Side chains of a nanobody against a DUF2969 domain-containing protein

The surface this nanobody covered was made mostly of beta strands, with a small contribution from loops. It belonged to a DUF2969 domain-containing protein from Enterococcaceae, and it mixed aromatic and aliphatic side chains with polar ones, including several glutamates. All structures and binding effects described here were computed, and none was measured.

The target sequence, possibly one domain of the protein: MKKNKDIEVRIEETKKTISGSTYDVTELYIGKKKIGEVLAYGPKEFQSFMDNEELGASKSLDLAIESIIRQWNLHE

The starting nanobody: QLQLVESGGGLVQAGGSMRLSCAASRNVAYMIVGWHRQAPGKQRELVAKILGSNIDYADSVKGRFTISRDNTKNTVYLQMNSLKVEDTAVYYCAAHDFAYSEDYWGQGTQVTVSS

Numbering runs sequentially along each chain, without an antibody scheme. Each step made one replacement in the template, meaning the best design up to that point.

The first step was Y30H in CDR1, where the tyrosine lay against target Q47, F49 and E54. The predicted effect was unfavorable for binding, and the starting design remained the template. The variant could not be placed reliably on the target, but histidine's smaller, more polar ring may have covered this patch less well.

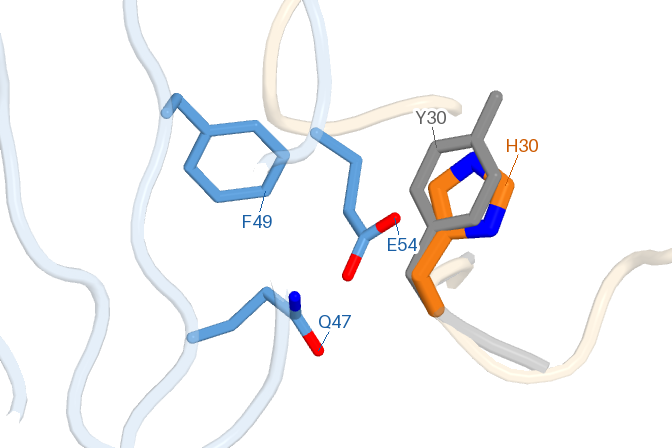
Y30H overlaid on the template's pose near target Q47, F49 and E54, with the old side chain gray, the new one orange and target residues blue. In every panel, a dashed line is a polar contact in that particular model; some don't hold up in repeat predictions, and the text doesn't count them.

A99I enlarged a CDR3 alanine that rested on target F49 and N52. It was predicted to disfavor complex formation and was set aside. No dependable pose emerged, though a plausible reading is that the site had too little room for a branched side chain.

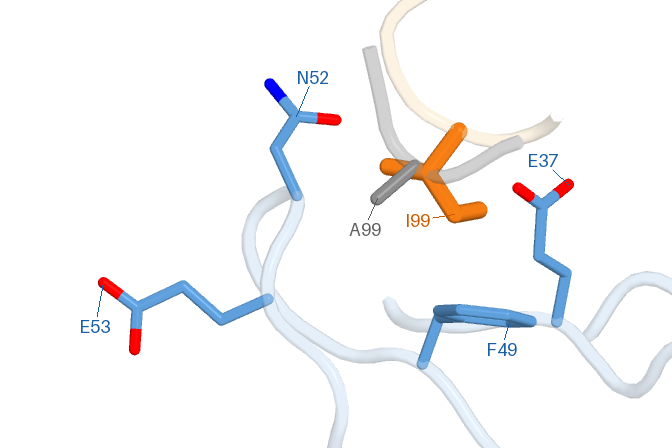
A99I with target E37, F49, N52 and E53.

G52Y put a ring on a CDR2 glycine that only grazed target Y41 and E45. In the modelling, this variant seemed to bind far less strongly than the template and was dropped. Its placement was uncertain. Glycine fits tight spaces and adopts backbone angles that strain other residues, so it can matter even with little direct contact.

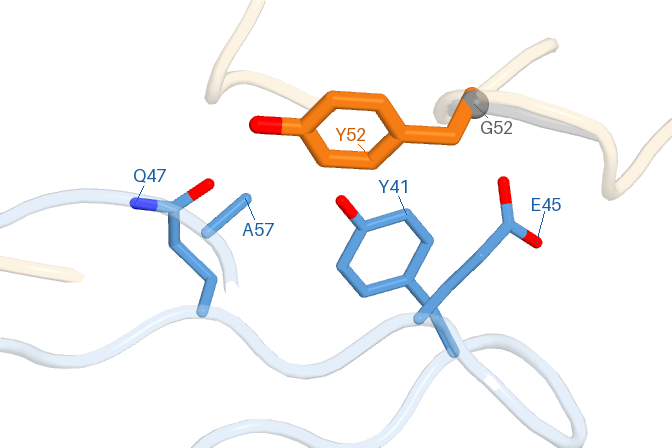
G52Y overlaid on the template's pose, with target Y41, E45, Q47 and A57.

I32A shortened a CDR1 isoleucine that sat against target I18 and Y23. The prediction was a far less potent binder, so isoleucine stayed. The new contacts could not be established, but alanine probably left a gap where nonpolar surfaces had met.

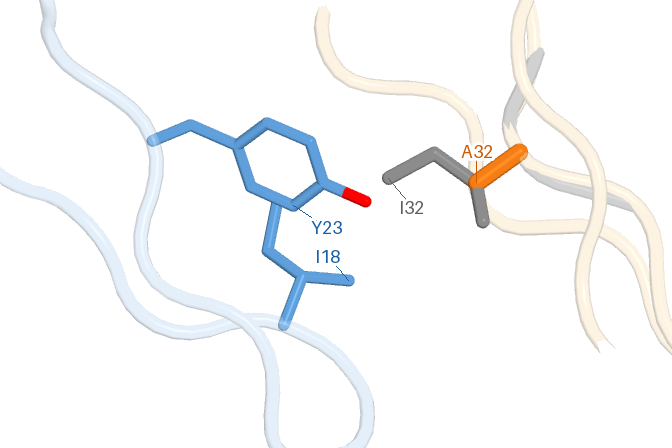
I32A overlaid on the template's pose, with target I18 and Y23.

G52K returned to the glycine beside target Y41 and E45, this time with a flexible, positive side chain. With lysine swapped in, the nanobody ended up a far weaker predicted binder, and glycine was retained. Again there was no trustworthy pose. That such different residues as tyrosine and lysine fared alike suggested a constraint of space or backbone shape.

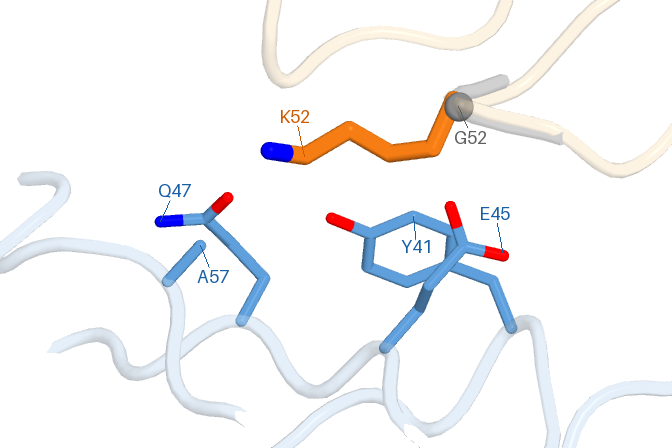
G52K overlaid on the template's pose, with target Y41, E45, Q47 and A57.

K49F replaced a CDR2 lysine that leaned on target S19 and hydrogen-bonded to target S21. Its computed effect on binding was strongly unfavorable, and it was not kept. The complex was too uncertain to inspect, but phenylalanine's ring cannot donate that hydrogen bond and may have suited the serines poorly.

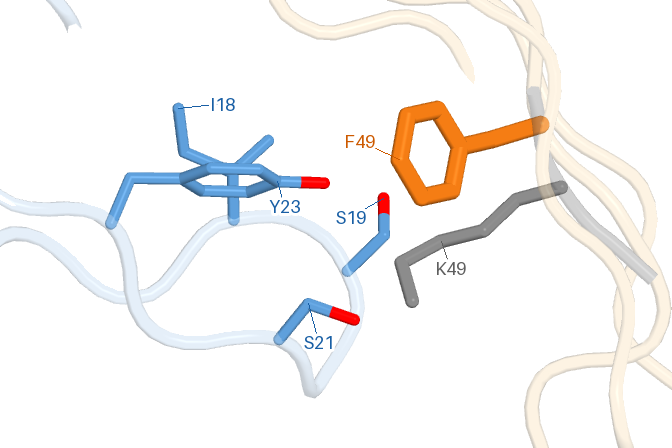
K49F with target I18, S19, S21 and Y23.

F98L altered the CDR3 phenylalanine nestled among target K16, I18, V25, E37, L39 and F49. By the calculation, it likely disfavored complex formation, so the ring stayed. No reliable arrangement was found. Leucine is also hydrophobic, which suggested that the site needed the size or flat face of the ring as well.

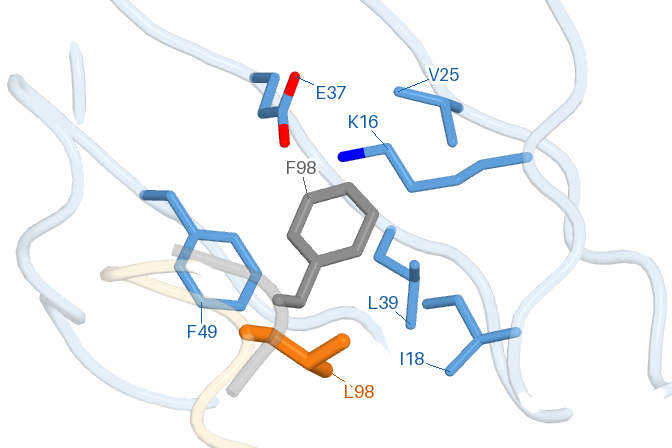
F98L with target K16, I18, V25, E37, L39 and F49.

Y100R changed a CDR3 tyrosine that lay on target N52 and hydrogen-bonded to its backbone. The variant was predicted to bind more strongly and became the template. Arginine only brushed target N52 and E53, while binder A99 gained packing against E53. A positive charge near this acidic stretch may have helped, although the arginine's light contacts did not themselves explain the gain.

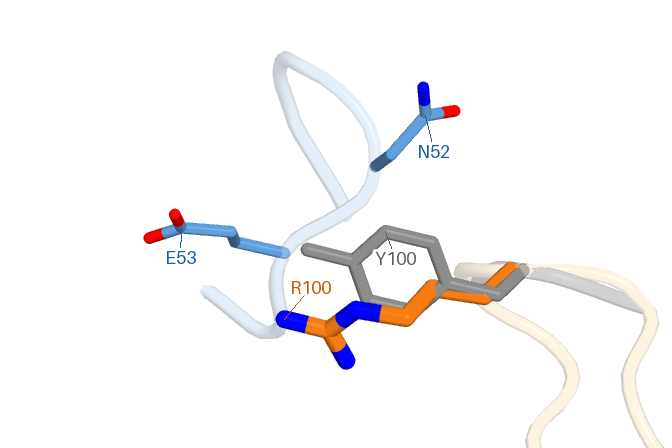
Y100R with target N52 and E53.

L51V trimmed a CDR2 leucine that rested against target Y41. The modelling suggested a more potent binder, and valine joined R100 in the template. It still touched Y41, and hydrogen bonds appeared from the binder's Y30 backbone to target Y41, from binder K49 to target Y23, and from binder N54 to target E45. Meanwhile Y30 lost target Q47, and K49 lost target S19 and S21. A side chain branched at its beta carbon, next to the backbone, may have let the surfaces settle together better.

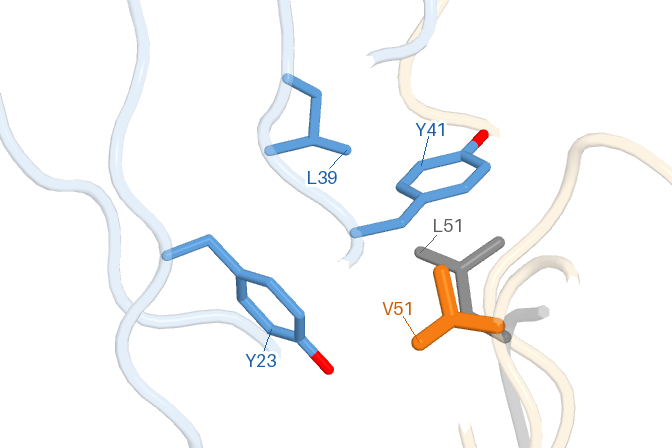
L51V with target Y23, L39 and Y41.

F98K put a charge in place of the CDR3 ring, which now contacted target K16, V25, E37, L39 and F49. The swap gave a far weaker predicted binder and was discarded. No convincing pose resulted. Like leucine, lysine lacked the ring, and it probably paid a further cost for bringing a charge into a largely nonpolar site.

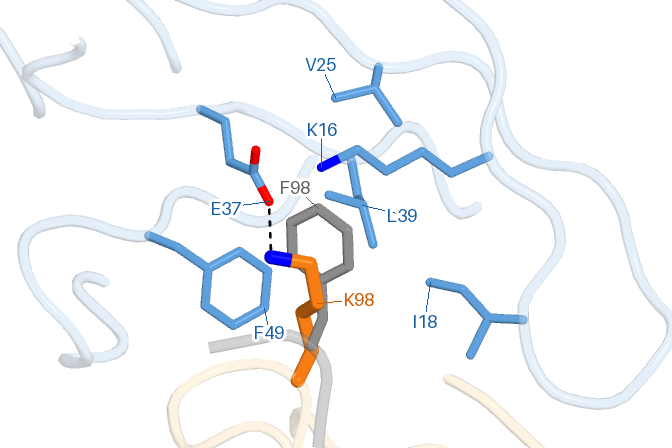
F98K with target K16, I18, V25, E37, L39 and F49.

D103S removed the charge of a CDR3 aspartate that scarcely reached target S19. The predicted effect was neutral for binding, leaving the template unchanged. Serine made no lasting target contact, while binder K49 regained its hydrogen bond to target S21. The position appeared to be peripheral.

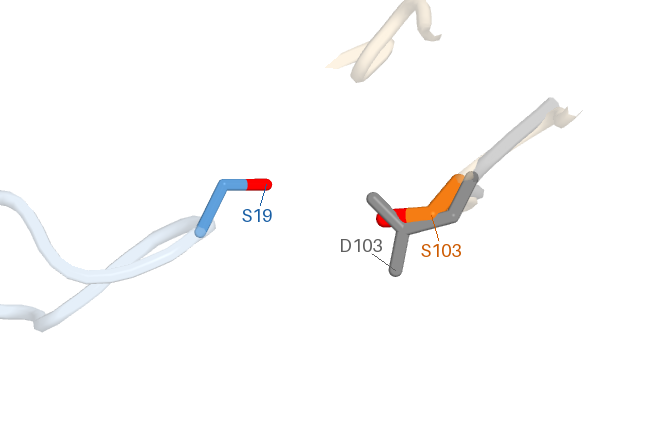
D103S with target S19.

K49T shortened the CDR2 lysine, which in this template hydrogen-bonded to target Y23. It was computed to disfavor complex formation strongly, and lysine stayed. Threonine only skimmed target S19, S21 and Y23, and binder N54 lost its bond to target E45. New packing of binder Y30 on target Q47 and binder R100 on target N52 did not compensate. Together with K49F, this suggested a need for both reach and a polar, perhaps charged, tip.

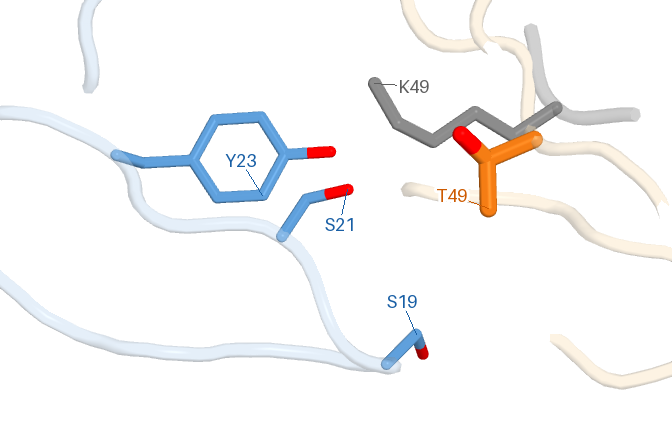
K49T with target S19, S21 and Y23.

S53G stripped a CDR2 serine that hydrogen-bonded to target E45 through both backbone and side chain. The modelled variant seemed to bind about as strongly as the template and was not adopted. The backbone bond survived, and binder K49 gained a bond to target S21. The serine hydroxyl was apparently dispensable.

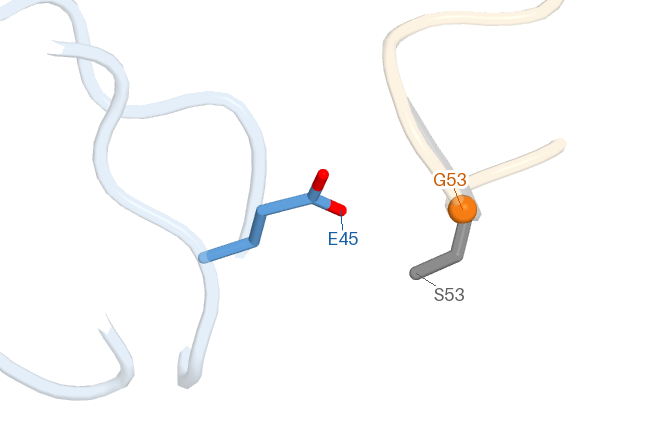
S53G with target E45.

D103N exchanged the CDR3 aspartate at the fringe of target S19 for its uncharged amide. The binder was expected to be about equally potent, so the template stood. Asparagine, like serine, held no steady target contact, supporting the inference that this charge contributed little.

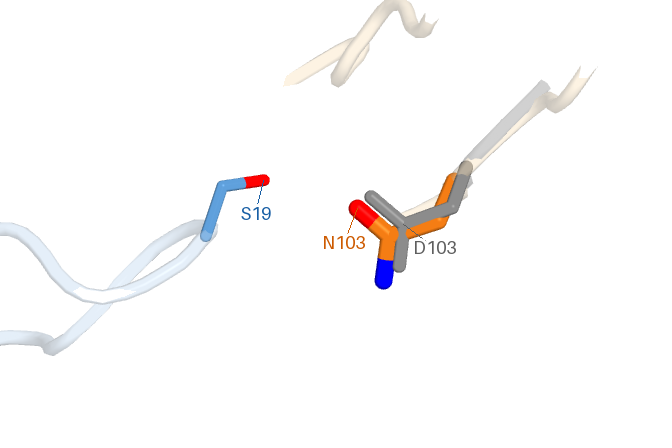
D103N with target S19.

V51I added a carbon to the CDR2 valine lying against target Y41. With isoleucine in place, predicted binding ended up much like the template's, and valine stayed. Isoleucine kept the Y41 contact, binder Y30 regained target Q47, and binder K49 lay against target S19 and bonded to its backbone. The hydrogen bonds gained with L51V disappeared, so those particular bonds did not seem essential. Beta branching, shared by valine and isoleucine but absent from leucine, fitted both results.

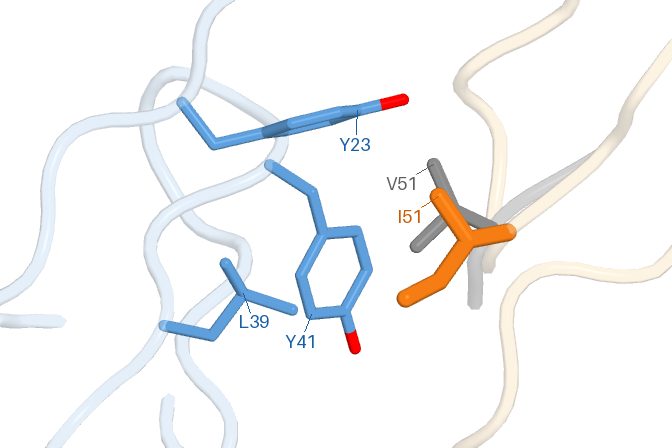
V51I with target Y23, L39 and Y41.

S53T added a methyl group to the CDR2 serine bonded to target E45. Its computed effect on binding was neutral, and serine was retained. Threonine preserved the backbone and side-chain bonds and added packing against E45. Since glycine also served, the backbone bond was plausibly the part that mattered.

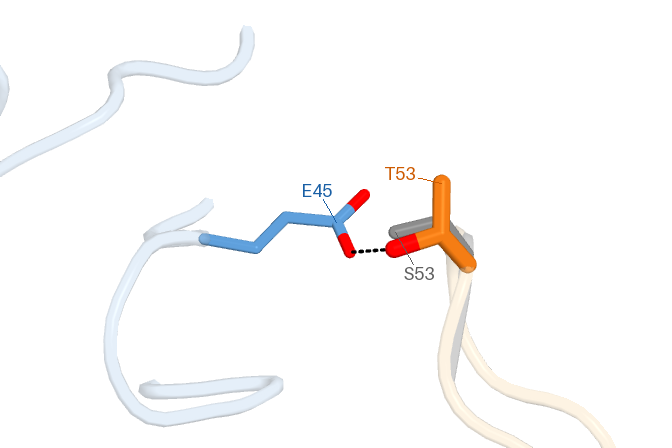
S53T with target E45.

I32L moved the branch point of the CDR1 isoleucine that contacted target I18 and Y23. It was predicted to favor complex formation and entered the template. Leucine kept both partners. Binder K49 switched its hydrogen bond from target Y23 to S21, and binder F98 gained target Y23 and Y41 while leaving V25 and E37. Set beside I32A, this suggested that nonpolar bulk was needed here and that its shape tuned how neighboring residues fitted.

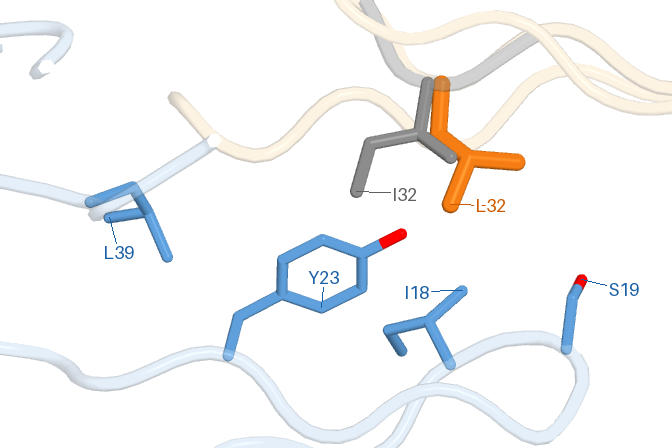
I32L with target I18, S19, Y23 and L39.

The best design overall carried I32L/L51V/Y100R. It was predicted to bind far better than the starting nanobody, with a confidently modelled interface.

Its sequence: QLQLVESGGGLVQAGGSMRLSCAASRNVAYMLVGWHRQAPGKQRELVAKIVGSNIDYADSVKGRFTISRDNTKNTVYLQMNSLKVEDTAVYYCAAHDFARSEDYWGQGTQVTVSS

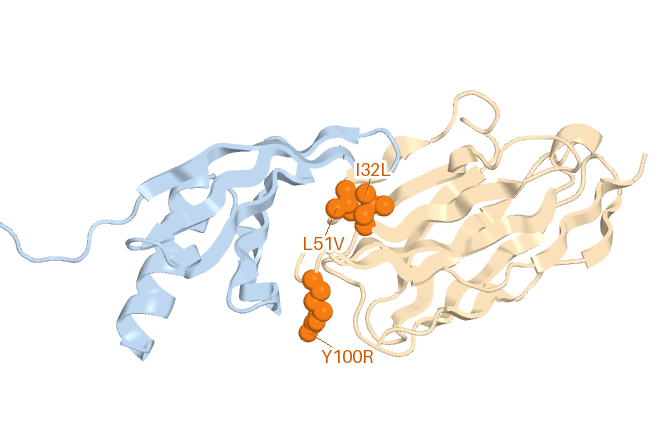
The whole final complex, with the target pale blue, the binder pale orange and the I32L/L51V/Y100R side chains as orange spheres.

The predictions favored a binder that covered the target's nonpolar strand surface with closely fitted side chains. These were an aromatic F98 among target K16, Y23, L39, Y41 and F49, a tyrosine at 30 over target Q47, F49 and E54, a leucine at 32 against target I18 and Y23, and valine or isoleucine at 51 against target Y41. Around them, the favored design had a long lysine at 49 reaching target S21, CDR2 hydrogen bonds to target E45, and arginine in place of tyrosine at 100 near target E53.

Binder positions 53 and 103 tolerated the small or polar alternatives tried. The predictions argued against adding bulk at binder G52 or A99, shrinking position 32 to alanine, putting histidine at 30, giving up the ring at 98, or trading K49 for a short or aromatic side chain.